# Side-chain swaps in a nanobody against a DUF5606 domain protein

The surface this nanobody covered on its target, a DUF5606 domain-containing protein from Chitinophagaceae, was assembled from helices, short stretches of strand and several loops. It combined a cluster of hydrophobic side chains with charged residues and exposed backbone. Every structure and binding outcome described here was computed, and none was measured.

Target sequence: MVYSKLISITGLPGLFEMVGSKTDGAIVRSLEDKTTKFVSSRVHNFSHLESIEVYTVRENVNLVEVFQAMDKSKEKVPAENDAKAVKAYFEKVYADMDFDRVYASDMKKMVKWFNILKANAVELKLSEEETEENEG

Starting nanobody: QVQLQESGGGLVQAGGSLRLSCAASGNVSSISRMGWYRQAPGKEREFVAGIKGGDTFYADSVKGRFTISRDNAKNTVYLQMNSLKPEDTAVYYCAAISRPFNNIYWGQGTQVTVSS

Backbone model:
Amino acid sequence: MVYSKLISITGLPGLFEMVGSKTDGAIVRSLEDKTTKFVSSRVHNFSHLESIEVYTVRENVNLVEVFQAMDKSKEKVPAENDAKAVKAYFEKVYADMDFDRVYASDMKKMVKWFNILKANAVELKLSEEETEENEG
Amino acid sequence: QVQLQESGGGLVQAGGSLRLSCAASGNVSSISRMGWYRQAPGKEREFVAGIKGGDTFYADSVKGRFTISRDNAKNTVYLQMNSLKPEDTAVYYCAAISRPFNNIYWGQGTQVTVSS
């Protein structure tokens, strides 16, 4: 399962793998129940995970870098519905995050998505035409 | 972080018209899309109309009868509902989608009842 194919869909819980693209939507597979369905882009807003950037007090970073920091951290990932614990977690794990522009609902979603990514053994890397590992 | 307040619902005879309003407050600069959904008793909430930038989108069941519009200065979207049918009876919900995580914020809903 490839991070670059993962999307969030408004109105539908969880994360989806884009299986096929159509003019008016996409064929997607749920990471939670593995079912496949057509979803209309007229009705729904799609968000590709690898296109999401996170505000920092410096340059914005790709969301995957936050997930990588979470994966490498020894801090226990809190329950996503505990907003105070979630903010404290990110203050330790990604201190450069701009907490004035990254809201509690955003951080809750990062925790929710991280748990789904780990449950599905998703490799936390961006797509590239060539990588140094492949050239090596 | 975004609050939505709907108004304009009510009882109307078939063939009539209603105009719904939805005022957004809070972090309105984060809103990327607004829209209307509806839910009839015992049914799932369904998409009615959406507006994103200058683009508008409609469910097939309302296309040509309903018009979504926006007043950017007031952070308000409207749904003009014409040629109403009993099948349009539902609670109508305003929704706002915030960037970049596609969080959805909902209003409380406003009842629209179309009598035959």
């Amino acid at each position: 399962m490839v991070y670059s194919k993962l999307i969030s869909i408004t109105g539908l819980p969880g994360l989806f793998e884009m299986v096929g693209s159509k003019t008016d939507g996409a064929i997607v597979r749920s990471l939670e129940d593995k079912t496949t369905k057509f979803v209309s882009s007229r009705v729904h807003n799609f968000s590709h995970l690898e296109s999401i950037e996170v505000y920092t007090v410096r340059e914005n970073v790709n969301l995957v870098e936050v997930f990588q920091a979470m994966d490498k951290s020894k801090e226990k990932v809190p329950a996503e519905n505990d907003a105070k614990a979630v903010k404290a977690y990110f203050e330790k794990v990604y201190a450069d995050m701009d907490f004035d522009r990254v809201y509690a609902s955003d951080m809750k979603k990062m925790v929710k998505w991280f748990n789904i990514l780990k449950a599905n053994a998703v490799e936390l890397k961006l797509s590239e035409e060539e990588t140094e590992e492949n050239e090596g | 972080q975004v609050q939505l307040q709907e108004s304009g619902g009510g009882l109307v005879q078939a063939g009539g018209s209603l105009r719904l309003s939805c005022a957004a407050s809070g972090n309105v600069s984060s809103i990327s899309r607004m829209g209307w959904y509806r839910q009839a008793p015992g049914k799932e909430r369904e998409f009615v109309a959406g507006i994103k930038g200058g683009d508008t989108f409609y469910a097939d069941s309302v296309k040509g009868r309903f018009t979504i519009s926006r007043d950017n200065a007031k952070n308000t979207v409207y749904l003009q509902m014409n040629s109403l049918k009993p099948e349009d009876t539902a609670v109508y919900y305003c929704a706002a989608i915030s960037r970049p995580f596609n969080n959805i914020y909902w209003g409380q809903g406003t009842q629209v009842t179309v009598s035959s």

Residues are numbered sequentially along each chain, without an antibody numbering scheme. In the starting model, the binder's CDR3 reached from target T10 to the helical face bearing D106, K109 and W113, while CDR1, CDR2 and framework residues met the target loop from R42 to N45. A script chose the swaps, and each variant was built on the current lead and compared with it.

## R33Y/I104L

R33Y/I104L left predicted affinity greatly diminished versus the starting design. Binder R33 had hydrogen-bonded to the backbone of target R42 and V43, and binder I104 had rested against target T10. The variant could not be placed reliably, so its contacts were unknown. Tyrosine lacks the flexible, donor-rich tip with which arginine reaches backbone carbonyls, a plausible cost, although the leucine may also have contributed.

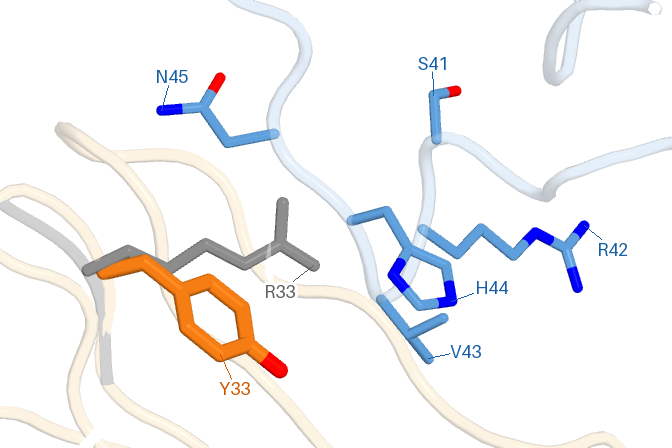
The R33Y site beside target S41 to N45, with the old side chain in gray, the new one in orange and target residues in blue. These views use one predicted model apiece and draw its polar contacts as dashes; a bond that most other predictions lack is treated as absent in the text.

## N102L/I104S

With N102L/I104S, the computed affinity of the binder for the target fell steeply. Binder N102 had touched target T10 and hydrogen-bonded to both the side chain and backbone of target N45, while its own backbone bonded to target K109. No dependable pose emerged. Leucine is close to asparagine in size but cannot form side-chain hydrogen bonds, and serine offers T10 less surface than isoleucine did. I suspected the missing amide, but the pair did not isolate it.

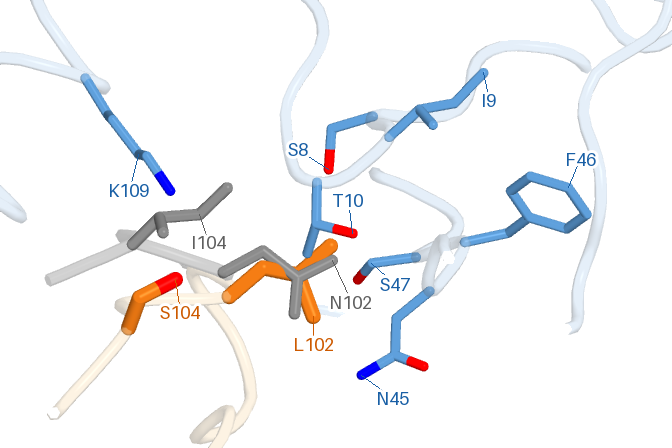
N102L and I104S, shown with target S8 to T10, N45 to S47 and K109.

## I97F/I104L

Once the binder carried I97F/I104L, its complex with the target was expected to form less readily. Both isoleucines had lain against target T10, and the position of their replacements was uncertain. Since both swaps kept hydrophobic character, shape was the likelier difficulty: a phenyl ring needs more room, and leucine branches at a different carbon.

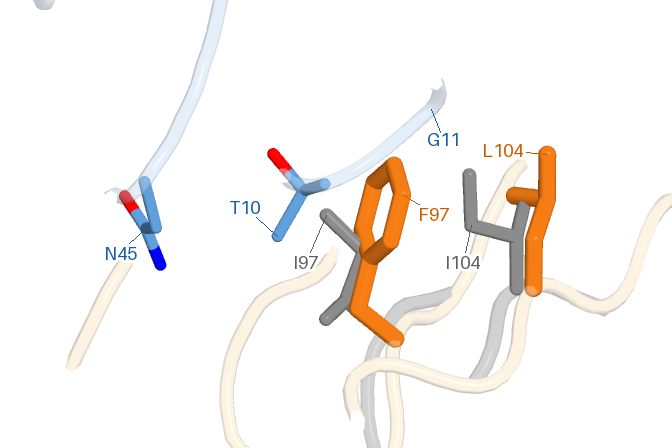
I97F and I104L near target T10, G11 and N45.

## N27E/N103H

The binder with N27E/N103H was a weaker predicted hit than the current lead. Binder N27 had leaned on and hydrogen-bonded to target Y103, while binder N103 had bonded to target S105, D106 and K109. The model gave no trustworthy arrangement afterwards. A small amide that both donates and accepts hydrogen bonds may suit that polar helical face better than a histidine ring, though the new charge at binder position 27 could also have mattered.

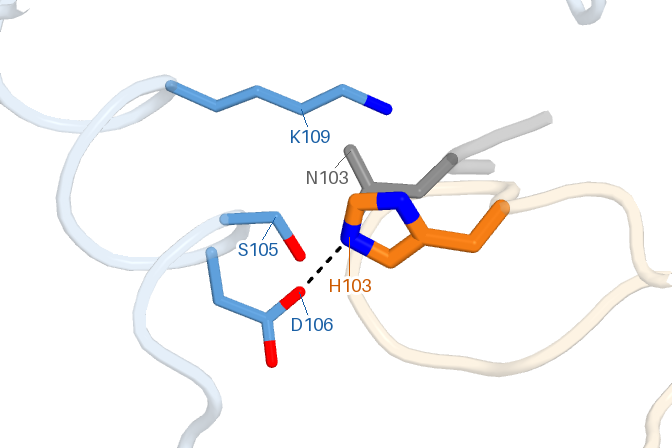
Binder swap N103H beside target S105, D106 and K109.

## F101Y/N102L

For F101Y/N102L, modelled affinity was sharply diminished. Binder F101 had occupied a pocket lined by target I52, L63, D106, K109, M110 and W113. Tyrosine would bring a hydroxyl into that largely nonpolar space, while the leucine again removed the amide that bonded to target N45. Without a credible pose, either explanation remained an inference.

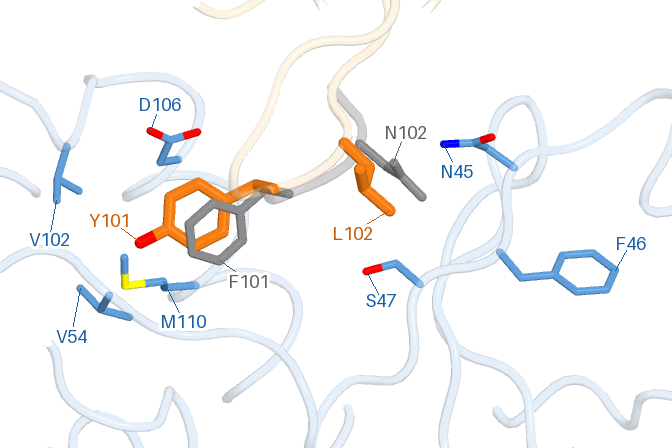
F101Y/N102L laid onto the earlier design's pose, with target residues including N45, V54, D106 and M110.

## P100R/F101N

With P100R/F101N, predicted affinity dropped a long way, and the starting design remained the current lead. Binder P100 had touched target I52, alongside F101 in its pocket. The variant had no well-defined placement. A short, polar asparagine would probably fill that pocket poorly, but this pair alone could not separate its effect from the arginine's.

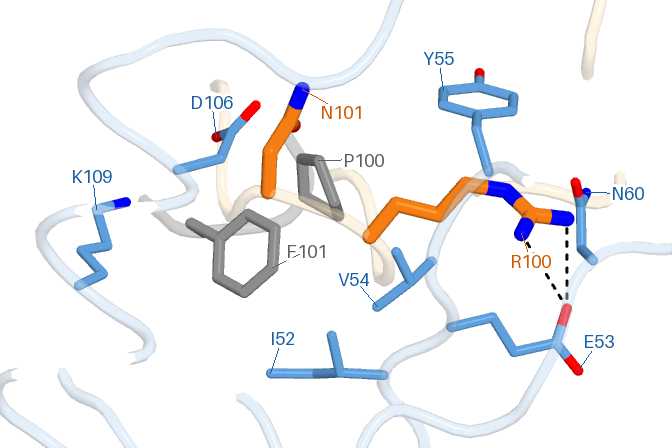
P100R and F101N with target I52 to Y55, D106 and K109.

## Y58R/P100R

After Y58R/P100R, the complex was predicted to form more readily, and this variant became the current lead. Where proline had only touched target I52, binder R100 lay along target E53 and Y55, hydrogen-bonding to Y55 and to the E53 backbone. Binder N102 also gained a bond to the backbone of target S8. Binder R58 merely grazed target R42, to which Y58 had made a backbone hydrogen bond. The contacts pointed to the longer reach at position 100, although neither swap was tested alone.

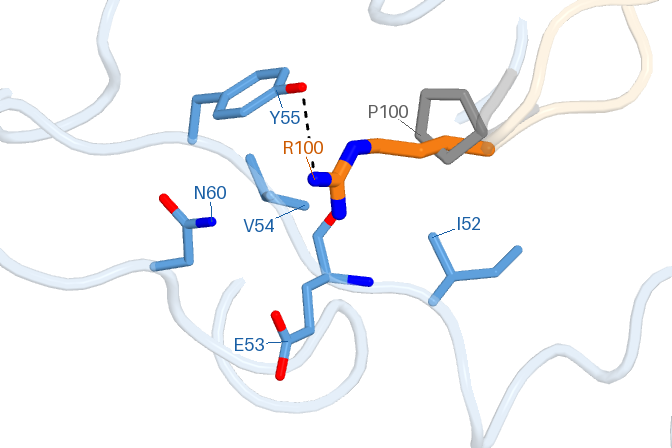
P100R alongside target I52 to Y55 and N60.

## I97V/F101M

The I97V/F101M binder was computed to be a far weaker hit than the current lead. Binder I97 had been in contact with target T10 and N45, and F101 had still filled its pocket. Both replacements were hydrophobic and fairly conservative. The variant could not be positioned with confidence, and the old contacts did not explain so large a loss.

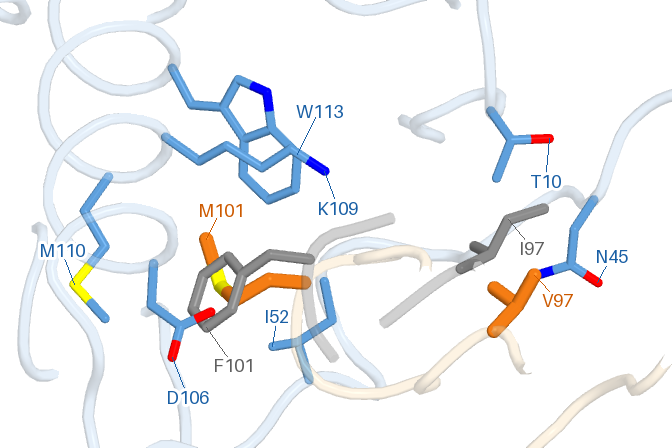
I97V and F101M with target residues including T10, N45, I52, M110 and W113.

## R100M/I104V

R100M/I104V left expected affinity diminished versus the current lead. Binder M100 settled against target Y55 and D106, giving up the arginine's hydrogen bonds to E53 and Y55, and neighbouring F101 lost touch with target I52. Binder V104 met target T10 as isoleucine had. In this background, the methionine's packing may not have repaid those losses, though the smaller valine could have shared the blame.

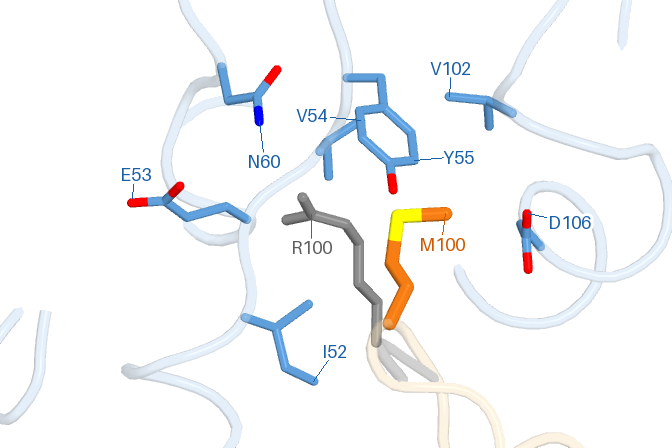
R100M among target I52 to Y55, V102 and D106.

## I97V/I104Q

With I97V/I104Q, modelled affinity rose, and both swaps joined Y58R/P100R in the current lead. Binder V97 kept the contacts with target T10 and N45, whereas Q104 only brushed target T10 and G11. The gains appeared elsewhere: binder Y37 hydrogen-bonded to the backbone of target V43, and binder N102 added a bond to target S8. The two swaps may have let the surrounding interface seat better. Valine at 97 was evidently acceptable in this company, despite its earlier showing with F101M.

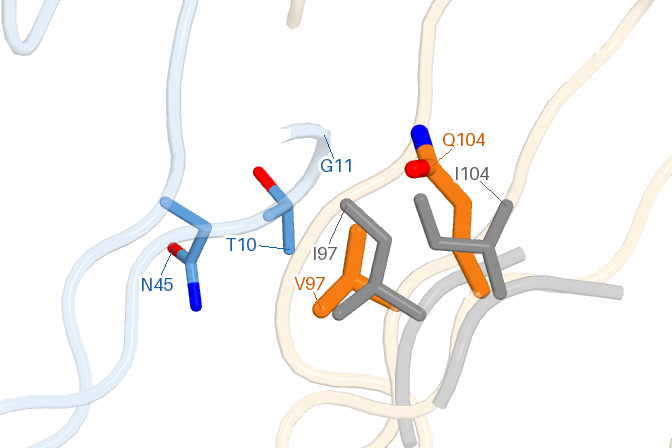
I97V and I104Q beside target T10, G11 and N45.

## R100M/F101M

When the binder underwent R100M/F101M, its complex was computed to form more readily, and both methionines were carried forward. Binder M100 exchanged the arginine's hydrogen bonds for packing against target V54, Y55, V102 and D106. Binder M101 no longer reached target I52 but kept the rest of the pocket and the backbone bond to target K109.

Each swap had previously appeared in a losing variant. The adjacent flexible side chains may have accommodated each other, or Q104 may have changed how the loop sat. Either way, the earlier pairs had been poor guides to this combination.

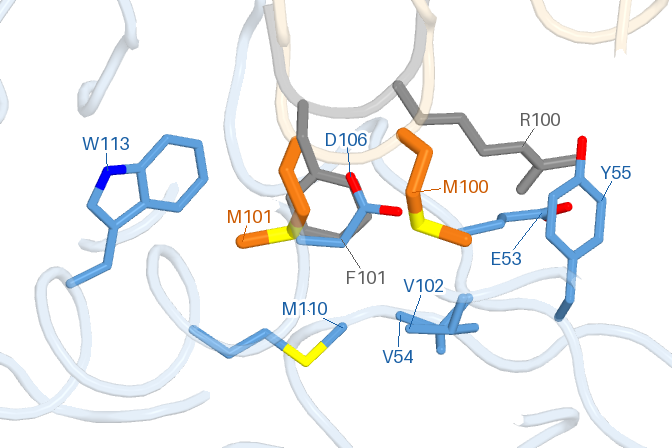
R100M and F101M with target E53 to Y55, V102, D106, M110 and W113.

## N27W/F57Y

The binder with N27W/F57Y was a comparable hit by prediction, so the current lead stayed. Binder N27 by then only skimmed target Y55, R101 and Y103, and tryptophan made fuller contact with R101 and Y103. Binder Y57 lay against target R42 just as phenylalanine had. The added aromatic surface brought no evident benefit, unless the two swaps offset each other.

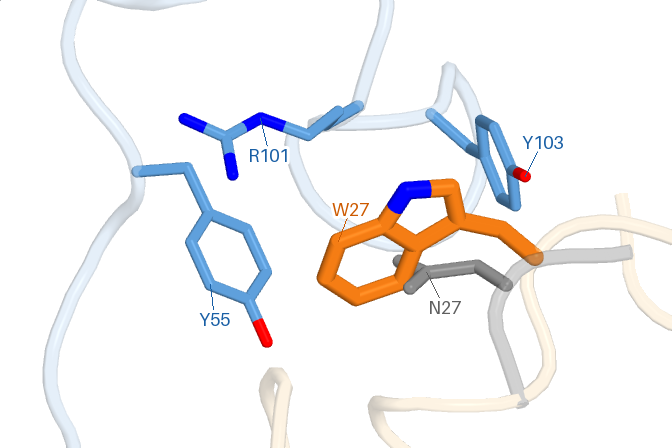
N27W near target Y55, R101 and Y103.

## R33A/N102L

For R33A/N102L, predicted affinity was heavily diminished. Binder R33 had bonded to the backbone of target S41, R42 and H44 and rested on N45. Binder N102 had bonded to target S8 and N45 through both their side chains and their backbone. No reliable pose was found, but neither alanine nor leucine has a side chain that could reproduce those bonds, which probably accounted for the loss.

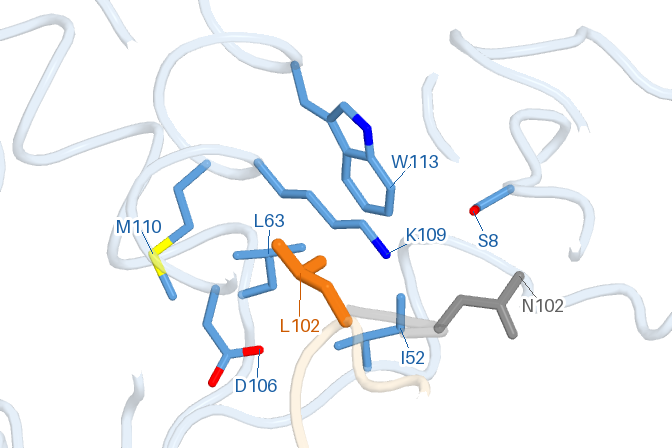
N102L with target residues including S8, I52, D106, K109 and W113.

## K52T/Q104N

With K52T/Q104N, expected affinity fell far below that of the current lead. Binder K52 had hydrogen-bonded to target N45, and Q104 had by this stage come to rest on target T10. The variant's placement was uncertain. Both swaps shortened a side chain and one removed a positive charge, so polar groups with less reach may have fallen short of their partners.

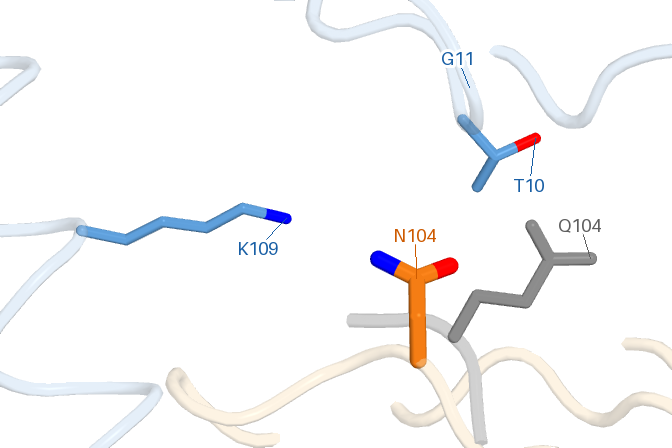
Q104N laid onto the earlier design's pose, beside target T10, G11 and K109.

## F57W/M101F

After F57W/M101F, the complex was predicted to form much less readily. Binder W57 still leaned on target R42. The restored F101 regained target I52 and kept its backbone bond to target K109 but stopped packing against that lysine, while binder M100 lost target V54 and D106. This fitted the idea that M100 preferred methionine to phenylalanine as its neighbour, although a cost from the bulkier tryptophan could not be excluded.

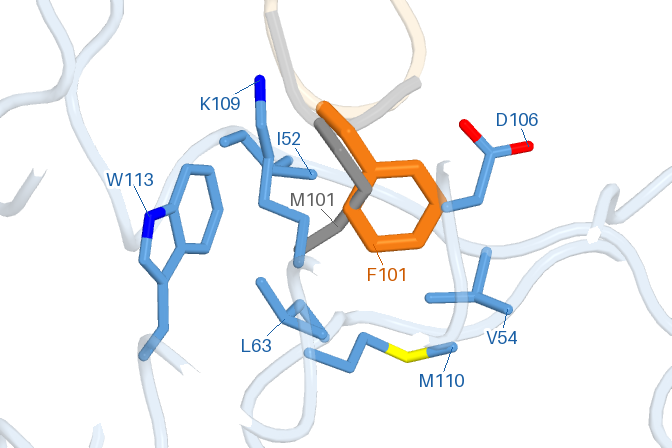
M101F among target I52, V54, L63, D106, K109, M110 and W113.

## R33M/A59W

The R33M/A59W binder was a far weaker modelled hit than the current lead. Binder M33 lost the arginine's bonds to the target backbone and scarcely reached target N45. Binder W59 met target D24 and R42, where alanine had made no steady contact, and the whole pose shifted.

New contacts formed from binder N27, F47 and R99 to target Y55, R42 and E53, respectively. However, binder Y37 and F47 let go of target V43, and binder Q1 lost its bond to target Y103. The new arrangement apparently did not compensate, whichever swap had caused the shift.

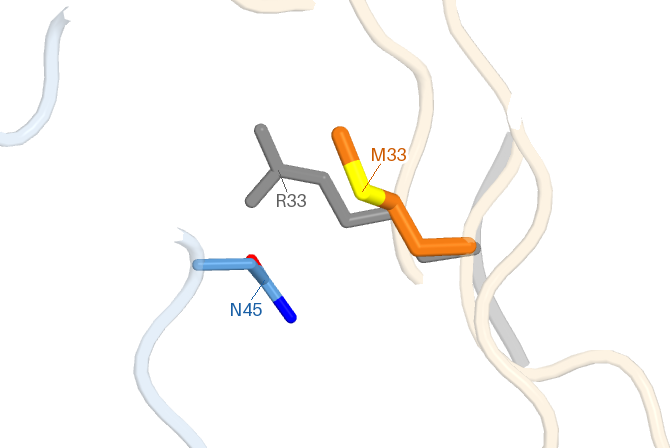
R33M beside target N45, with the old binder laid onto the new pose.

## The resulting design

The best design was the lead established by R100M/F101M. It differed from the start by Y58R/I97V/P100M/F101M/I104Q and was predicted to bind far better, with a confidently modelled interface.

Final nanobody: QVQLQESGGGLVQAGGSLRLSCAASGNVSSISRMGWYRQAPGKEREFVAGIKGGDTFRADSVKGRFTISRDNAKNTVYLQMNSLKPEDTAVYYCAAVSRMMNNQYWGQGTQVTVSS

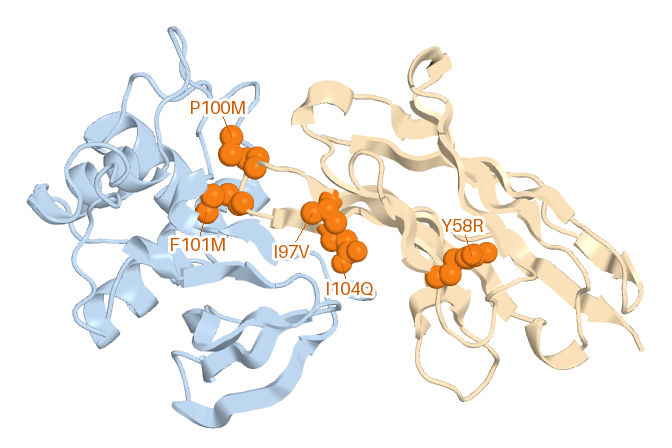
The whole final complex, with the target in pale blue, the binder in pale orange and the side chains that differ from the start as orange spheres.

## What this target wanted from a binder

The predictions favored a hydrophobic CDR3 segment followed by small polar residues. Binder M100 covered target V54, Y55 and V102, and M101 entered the pocket formed by target L63, M110 and W113. Beside them, binder N102 bonded to target S8 and N45, and binder N103 to target D106 and K109. Over target T10, the preferred combination was a compact valine at binder position 97 with glutamine at 104.

Along the target's S41 to N45 loop, the models favored long hydrogen-bond donors at binder R33 and K52, supported by Y37. Target R42 was held by the binder's aromatic F47 and F57, a salt bridge from D60 and a backbone bond from R58.

The predictions argued most consistently against replacing binder R33 or N102. Variants with a polar side chain at 101, a ring at 97 or 103, a shorter residue at 52, or methionine at only one of 100 and 101 also fared worse. Because every swap came with a partner, these preferences applied to combinations, and several swaps in the best design had first appeared in a losing pair.